# Designing a minibinder against a Nonomuraea DUF4351 domain-containing protein

The target was a DUF4351 domain-containing protein from Nonomuraea.

Target sequence: MTSTDWPVYSPFAREHYGRGLDEGRAEGAAEEAARMLMLVLGARGFHVPEDMRARISSCADLAQLEGWATRAVTVQSLKELFDQSG

Starting binder: MSKDEELLEILAAIRRYLRRIRAYAEANESQGGENDPEDRAYLEGAFHSGRRILDRIERAARQ

Structure prediction before any mutation:
Amino acid sequence: MTSTDWPVYSPFAREHYGRGLDEGRAEGAAEEAARMLMLVLGARGFHVPEDMRARISSCADLAQLEGWATRAVTVQSLKELFDQSG
Amino acid sequence: MSKDEELLEILAAIRRYLRRIRAYAEANESQGGENDPEDRAYLEGAFHSGRRILDRIERAARQ
Repeated sequence: MTSTDWPVYSPFAREHYGRGLDEGRAEGAAEEAARMLMLVLGARGFHVPEDMRARISSCADLAQLEGWATRAVTVQSLKELFDQSG
Repeated sequence: MSKDEELLEILAAIRRYLRRIRAYAEANESQGGENDPEDRAYLEGAFHSGRRILDRIERAARQ
């Protein structure tokens, strides 16, 4: 995480149809959780390889993303972060 | 810097980030904020998730 190379807060970049408000909220929550995770890892000085960044950005599981973002504050390594079993 | 100080700096960074989302939502609302309900729902979801993560981290820090 070396730049501010993330999309603007706009789901319309994909020019897709309206899916309803619940799906919009869920998509916003998941994308924000992923950005929060990257923010915490960067603040702690971790280098996030491309494979891990791709895994994070393609994850649609909000609970997992929020869990990763929360645990990122206390883990001692990136491998520990992805070894969650809860 | 102690681990407590590192945690406080992480929390401050998160709060600044959430303030940016809030400012973006306020600008959307004041200049034409009812333009797209899906965009509003997206920003609400983003804000809610960030607040949940912050609350969990703060709760853990308080023991």

None of these binders was made or assayed, so all structures and binding effects described here are predictions.

## The middle of the binder's second helix

The first mutant, Tyr42Asn, was predicted to bind far worse than the starting design. The binder's Tyr42 had rested against the target's Glu27, Gly28 and Glu31 and hydrogen-bonded to Glu31. With asparagine, the binder could not be placed reliably. Glycine leaves a flat patch on a helix that a ring can cover, and asparagine probably lacked both the surface and the reach to replace tyrosine.

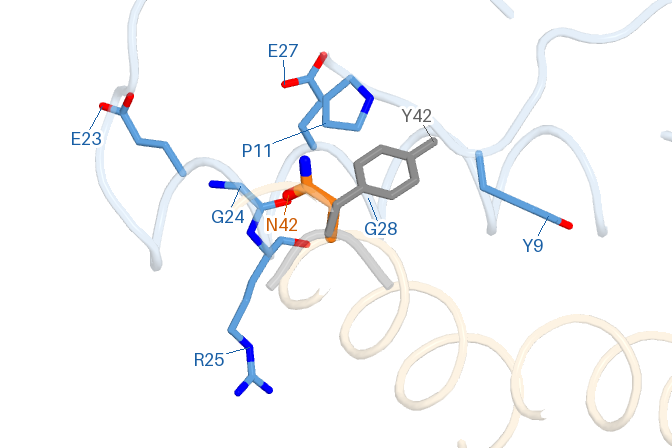
Tyr42Asn laid onto the earlier pose near the target's Glu27 and Gly28, with the old side chain gray, the new one orange and target residues blue. Only one of the repeated predictions is pictured each time, with dashes for its possible hydrogen bonds; the text follows the consensus of the predictions, so the two can differ.

Ala46Gln left predicted affinity about the same. Alanine had sat against the target's Glu32, and the longer glutamine also reached Gly28, while the binder's Ile10 lost touch with the target's Val73. There seemed to be room here, but no net reward for filling it.

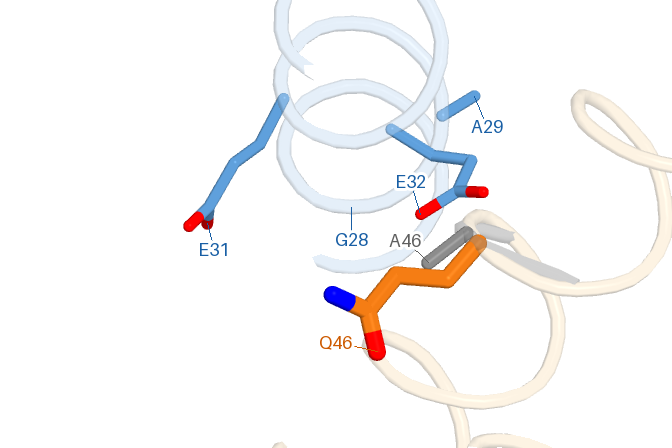
Ala46Gln beside the target's Gly28 and Glu32.

With Glu44Asp, the modelled interface neither improved nor deteriorated. The binder's Glu44 had formed a salt bridge with the target's Arg25, which the shorter aspartate only grazed. The binder's Arg52 gained some packing against the target's Glu66. The Arg25 bridge appeared dispensable, at least with a negative charge still nearby.

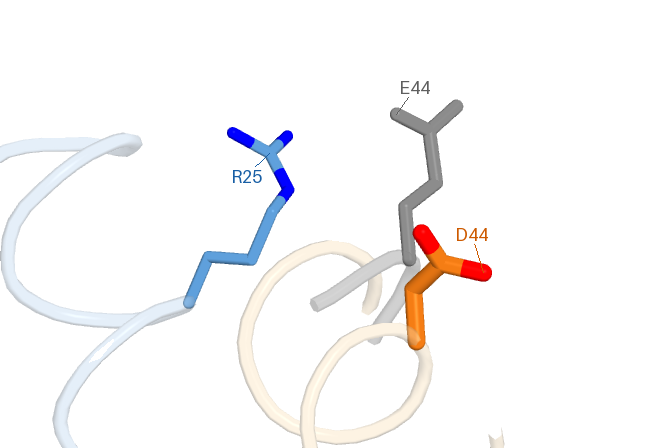
Glu44Asp next to the target's Arg25.

Predicted affinity fell with Gly45Met. The binder's Gly45 had lain in faint contact with the target's Arg25, Gly28 and Ala29, and the methionine mutant had no dependable pose. A glycine with few contacts can look like an empty pocket, but this one probably marked a place where the helices passed too closely for a large side chain.

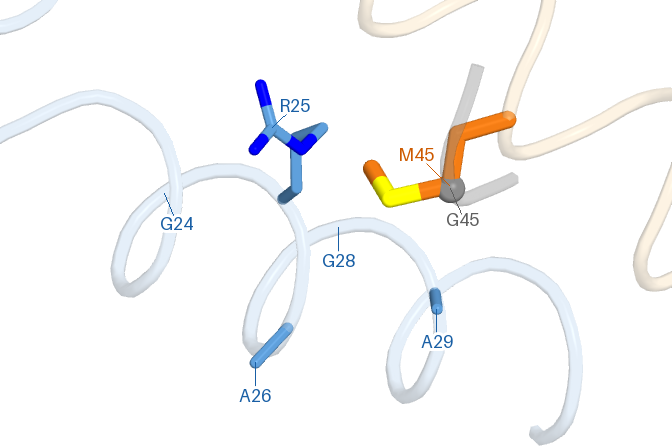
Gly45Met facing the target's Arg25, Gly28 and Ala29.

## The connecting loop and the edges of the interface

Asp36Ala was expected to have little effect on affinity. This position lay in the loop between the binder's helices, and neither aspartate nor alanine made lasting contact with the target, so the lost charge had no steady partner there.

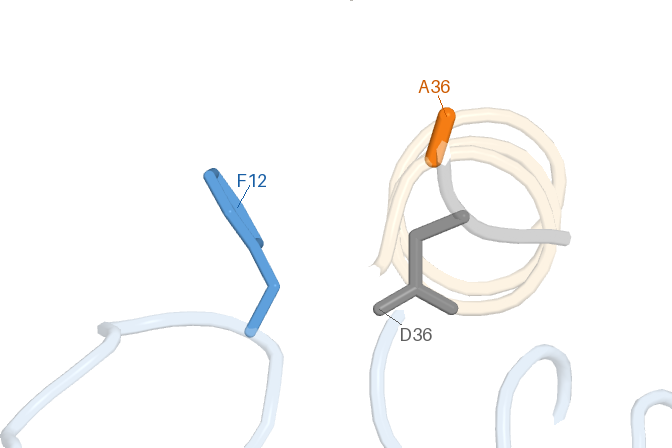
Asp36Ala with the target's Phe12.

The Glu6Gly mutant was predicted to bind about as well as the starting design. Glu6, early in the binder's first helix, had formed a salt bridge with the target's Arg44, and glycine made no sustained contact. Elsewhere, the binder's Glu38 gained a hydrogen bond to the backbone of the target's Gly18, and Arg52 settled against the target's Glu66. These gains may have offset the loss, or the bridge may have been worth little.

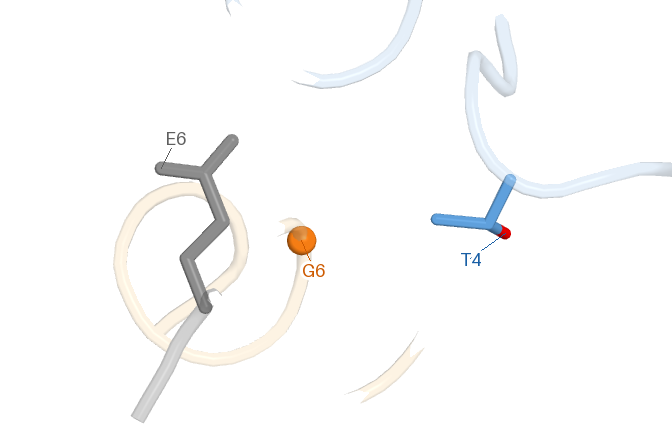
Glu6Gly near the target's Thr4, with the old binder laid onto the new pose.

The modelled interface deteriorated with Arg52Ala. Arg52, in the binder's second helix, had formed a salt bridge with the target's Glu66, whereas alanine scarcely reached it. This pairing seemed to matter more than those at positions 6 and 44, perhaps because the binder's Ser49 and Ile53 also contacted Glu66 and partly sheltered it from water.

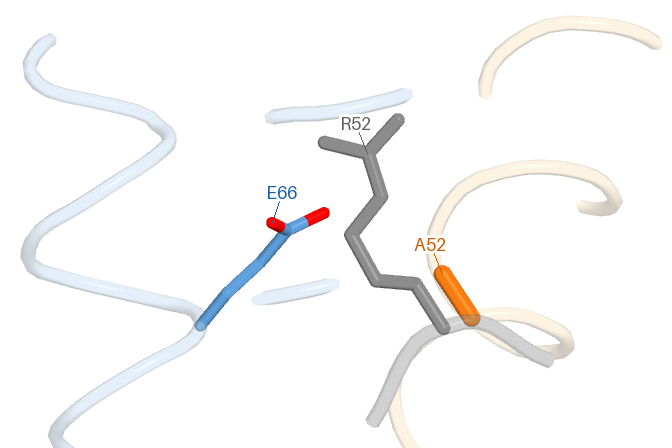
Arg52Ala opposite the target's Glu66.

Pro37Leu made no appreciable difference to predicted binding. At the start of the binder's second helix, proline and leucine alike only brushed the target's Leu21, although the neighboring Glu38 now rested against it. The larger hydrophobic side chain found little to bury itself against, and the starting design remained the best so far.

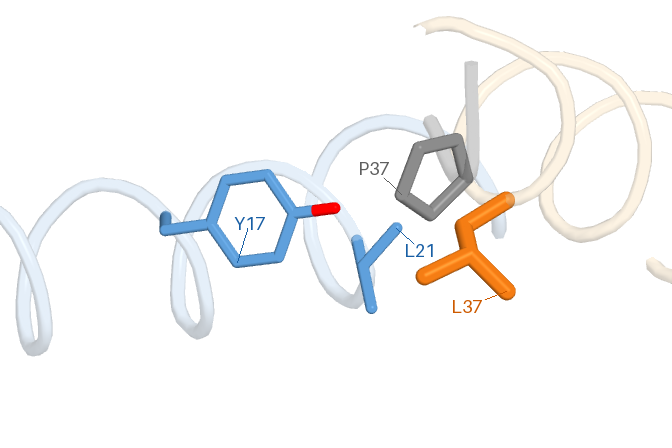
Pro37Leu near the target's Tyr17 and Leu21.

## The first helix and the crossing of the second

Ile14Leu was predicted to bind better and became the best design so far. In the binder's first helix, Ile14 had contacted the target's Met36, while leucine reached Leu39 and Val40 as well. Leucine branches farther from the backbone, which probably let it spread across this hydrophobic patch. The binder's Tyr17 also met the target's Trp6, and its Asp39 formed a salt bridge with the target's Arg14, although Ile10 lost contact with Val73.

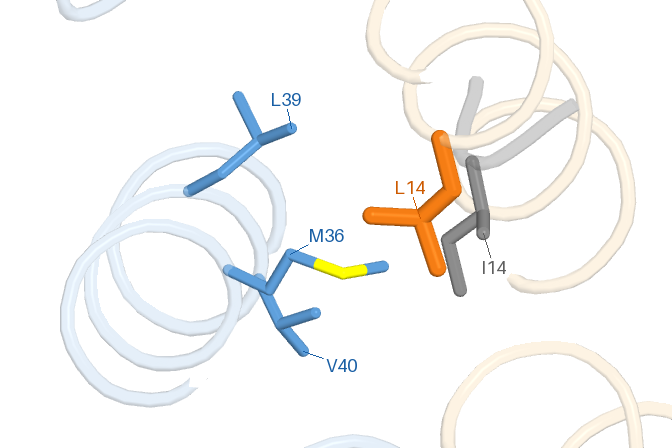
Ile14Leu against the target's Met36, Leu39 and Val40.

Predicted affinity rose again when Ile21Val was added, and this substitution was carried forward with Leu14. In the preceding design, the binder's Ile21 had leaned on the target's Tyr9, and valine did the same. The differences lay elsewhere: the binder's Leu14, Tyr24 and Tyr42 picked up the target's Trp6, Phe12 and Pro11, respectively, while Leu14 lost Leu39. The smaller side chain may have let the target's N-terminal segment settle differently, but its own contact did not explain the gain.

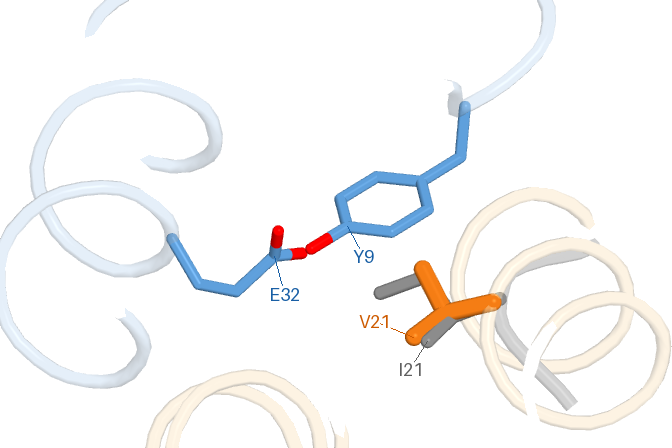
Ile21Val beside the target's Tyr9 and Glu32.

Gly45Val was expected to reduce affinity sharply relative to the best design so far. The binder's glycine had still been skimming the target's Arg25, Gly28 and Ala29, and with valine no convincing pose emerged. Like the methionine result, this suggested a lack of space. Valine branches right beside the backbone and has little freedom to turn its bulk away.

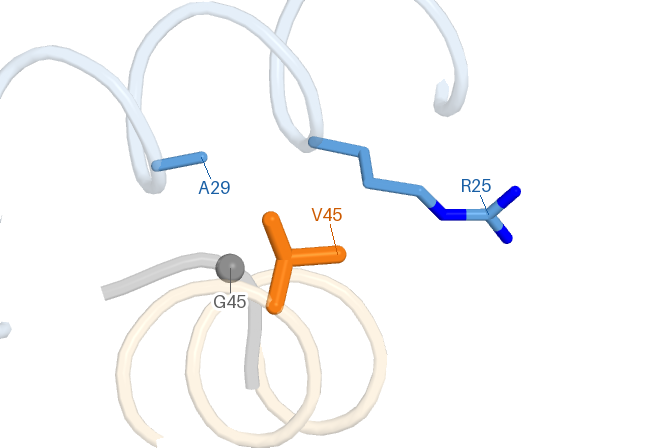
Gly45Val facing the target's Arg25 and Ala29.

Ile10Phe was predicted to bind worse. The binder's Ile10 had lain against the target's Arg44, whereas phenylalanine contacted Trp6, Leu39, Val40 and Ala43. However, the binder's Glu6 lost its salt bridge to Arg44, Leu14 lost Val40, and Tyr17 lost Leu39. The ring seemed to claim surface at its neighbors' expense, a reminder that one residue can gain contacts while the overall fit suffers.

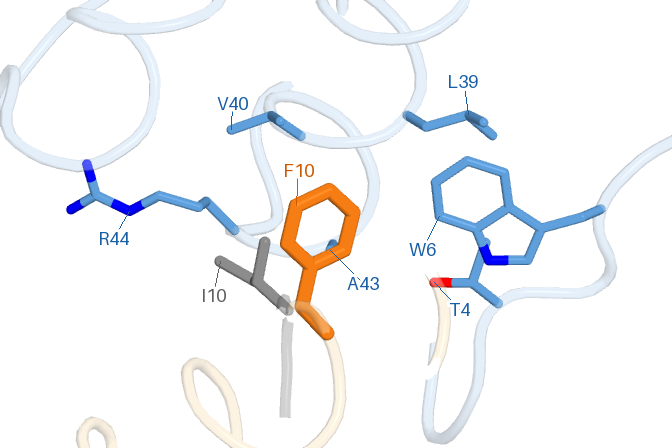
Ile10Phe among the target's Trp6, Leu39, Val40, Ala43 and Arg44.

## Polar contacts and the surface around the target's Glu32

The modelled interface was about as good with Asp39Thr as without it. In the best design so far, Asp39, near the start of the binder's second helix, had hydrogen-bonded to the target's His16. Threonine made only glancing contact there, and the binder's Tyr24 lost the target's Phe12. Asp39 had already switched partners between designs, which suggested a loose, peripheral interaction.

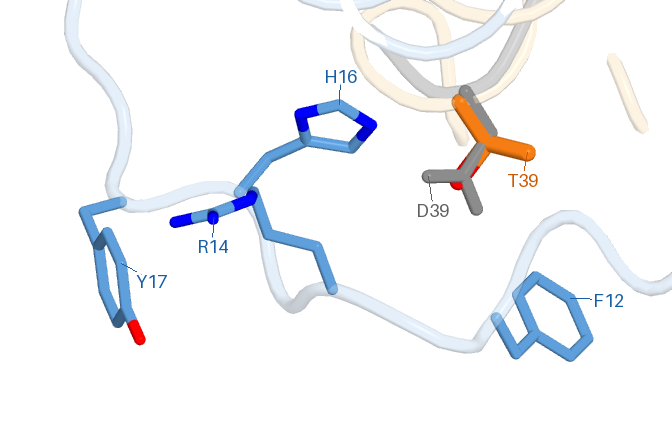
Asp39Thr near the target's Arg14 and His16.

With Arg52Tyr, predicted affinity fell. Tyrosine lay against the target's Glu66 but could not reproduce arginine's salt bridge. The binder's Leu14 regained the target's Leu39, while Ala13 and Leu14 lost Trp6 and Tyr24 lost Pro11. Since both a small and a large neutral replacement had fared worse, the positive charge was probably what this position needed.

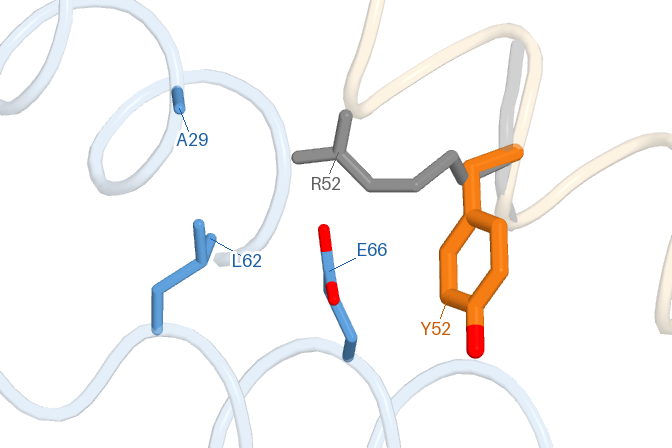
Arg52Tyr beside the target's Leu62 and Glu66.

Tyr17Gln was predicted to bind far better, and it joined Leu14 and Val21 in the best design so far. Tyr17, in the binder's first helix, had contacted the target's Trp6, Glu32, Met36 and Leu39, with a hydrogen bond to Glu32. Glutamine kept all of these except Trp6. The binder's Glu6, Glu9 and Leu14 gained packing against the target's Arg44, Ala43 and Leu39, respectively, while Ala13 and Leu14 lost Trp6 and Tyr24 lost Phe12.

A slimmer hydrogen-bond donor may have let the first helix seat better on the target's helix, at the cost of contacts with its N-terminal segment. Even so, the contacts did not fully explain so large a gain.

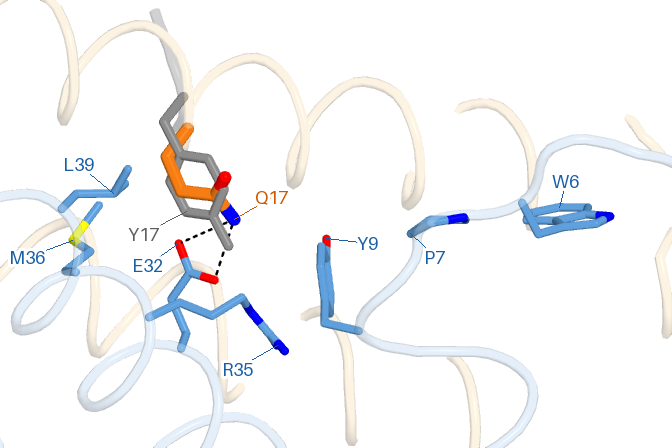
Tyr17Gln among the target's Trp6, Glu32, Met36 and Leu39.

Asp39Glu was expected to leave affinity essentially unchanged. By now the binder's Asp39 only grazed the target's Arg14, and the longer glutamate found no regular partner. As with threonine, this position appeared to contribute little.

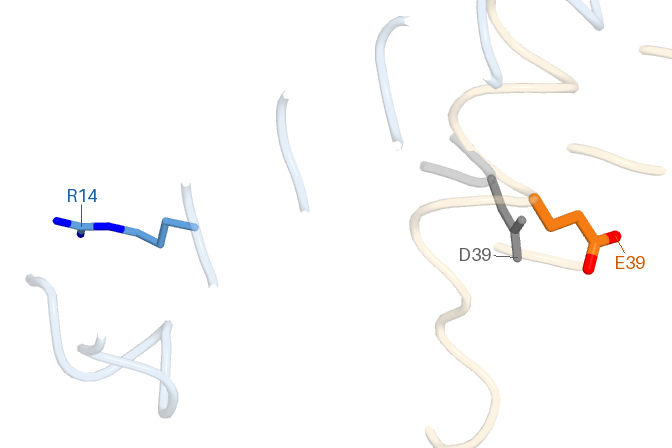
Asp39Glu near the target's Arg14.

Predicted binding also held steady with Gly50Ala. Gly50, in the binder's second helix, had made marginal contact with the target's Glu32 and Met36, and alanine's methyl group fitted against both. The binder's Ile10 regained the target's Val73, while Leu18 lost Met36. There was room for a methyl group but no clear benefit, so the substitution was not kept.

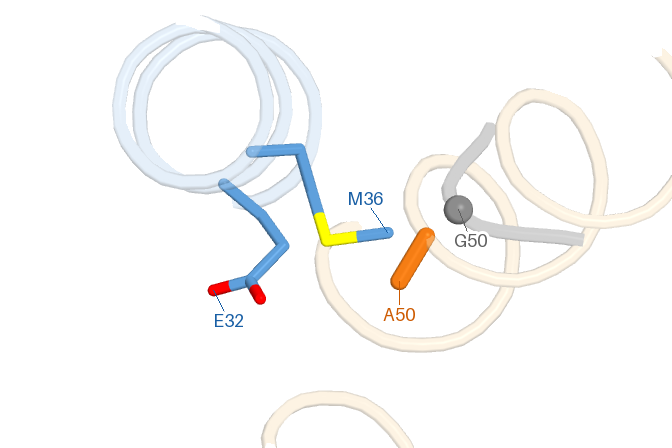
Gly50Ala against the target's Glu32 and Met36.

## The complete interface

The best design overall combined Ile14Leu, Ile21Val and Tyr17Gln. It was predicted to bind far better than the starting design, and its interface was modelled with confidence.

Final binder: MSKDEELLEILAALRRQLRRVRAYAEANESQGGENDPEDRAYLEGAFHSGRRILDRIERAARQ

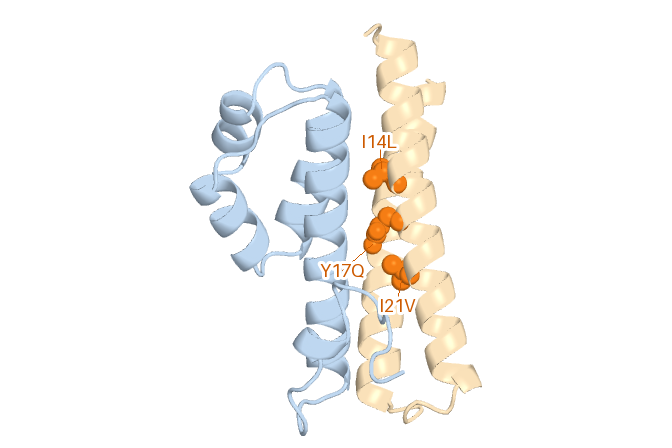
The whole final complex, with the target pale blue, the binder pale orange and the side chains that differ from the start as orange spheres.

On the binder's first helix, the predictions favored moderately sized side chains over the target's Met36, Leu39 and Val40: leucine at 14, and isoleucine rather than phenylalanine at 10. Position 17 did best with glutamine, which hydrogen-bonded to the target's Glu32 with less bulk than tyrosine. Valine was preferred to isoleucine at 21, for less clear reasons.

On the second helix, they favored tyrosine at 42, covering the target's Gly28 and hydrogen-bonding to Glu31, glycine at the tight position 45, and a positively charged arginine at 52 opposite Glu66. The binder's Ser49 also hydrogen-bonded to the target's Ala29 backbone and Glu66, while Ile53 and Ile57 covered the surface from Ala33 and Met36 across to Val73, though none of these binder positions was varied.

Binder positions 6, 36, 37, 39, 44, 46 and 50 tolerated the substitutions tried without a predicted gain. The changes the predictions argued against were adding bulk at 45 or 10, trading the ring at 42 for a short polar side chain, and removing the charge at 52.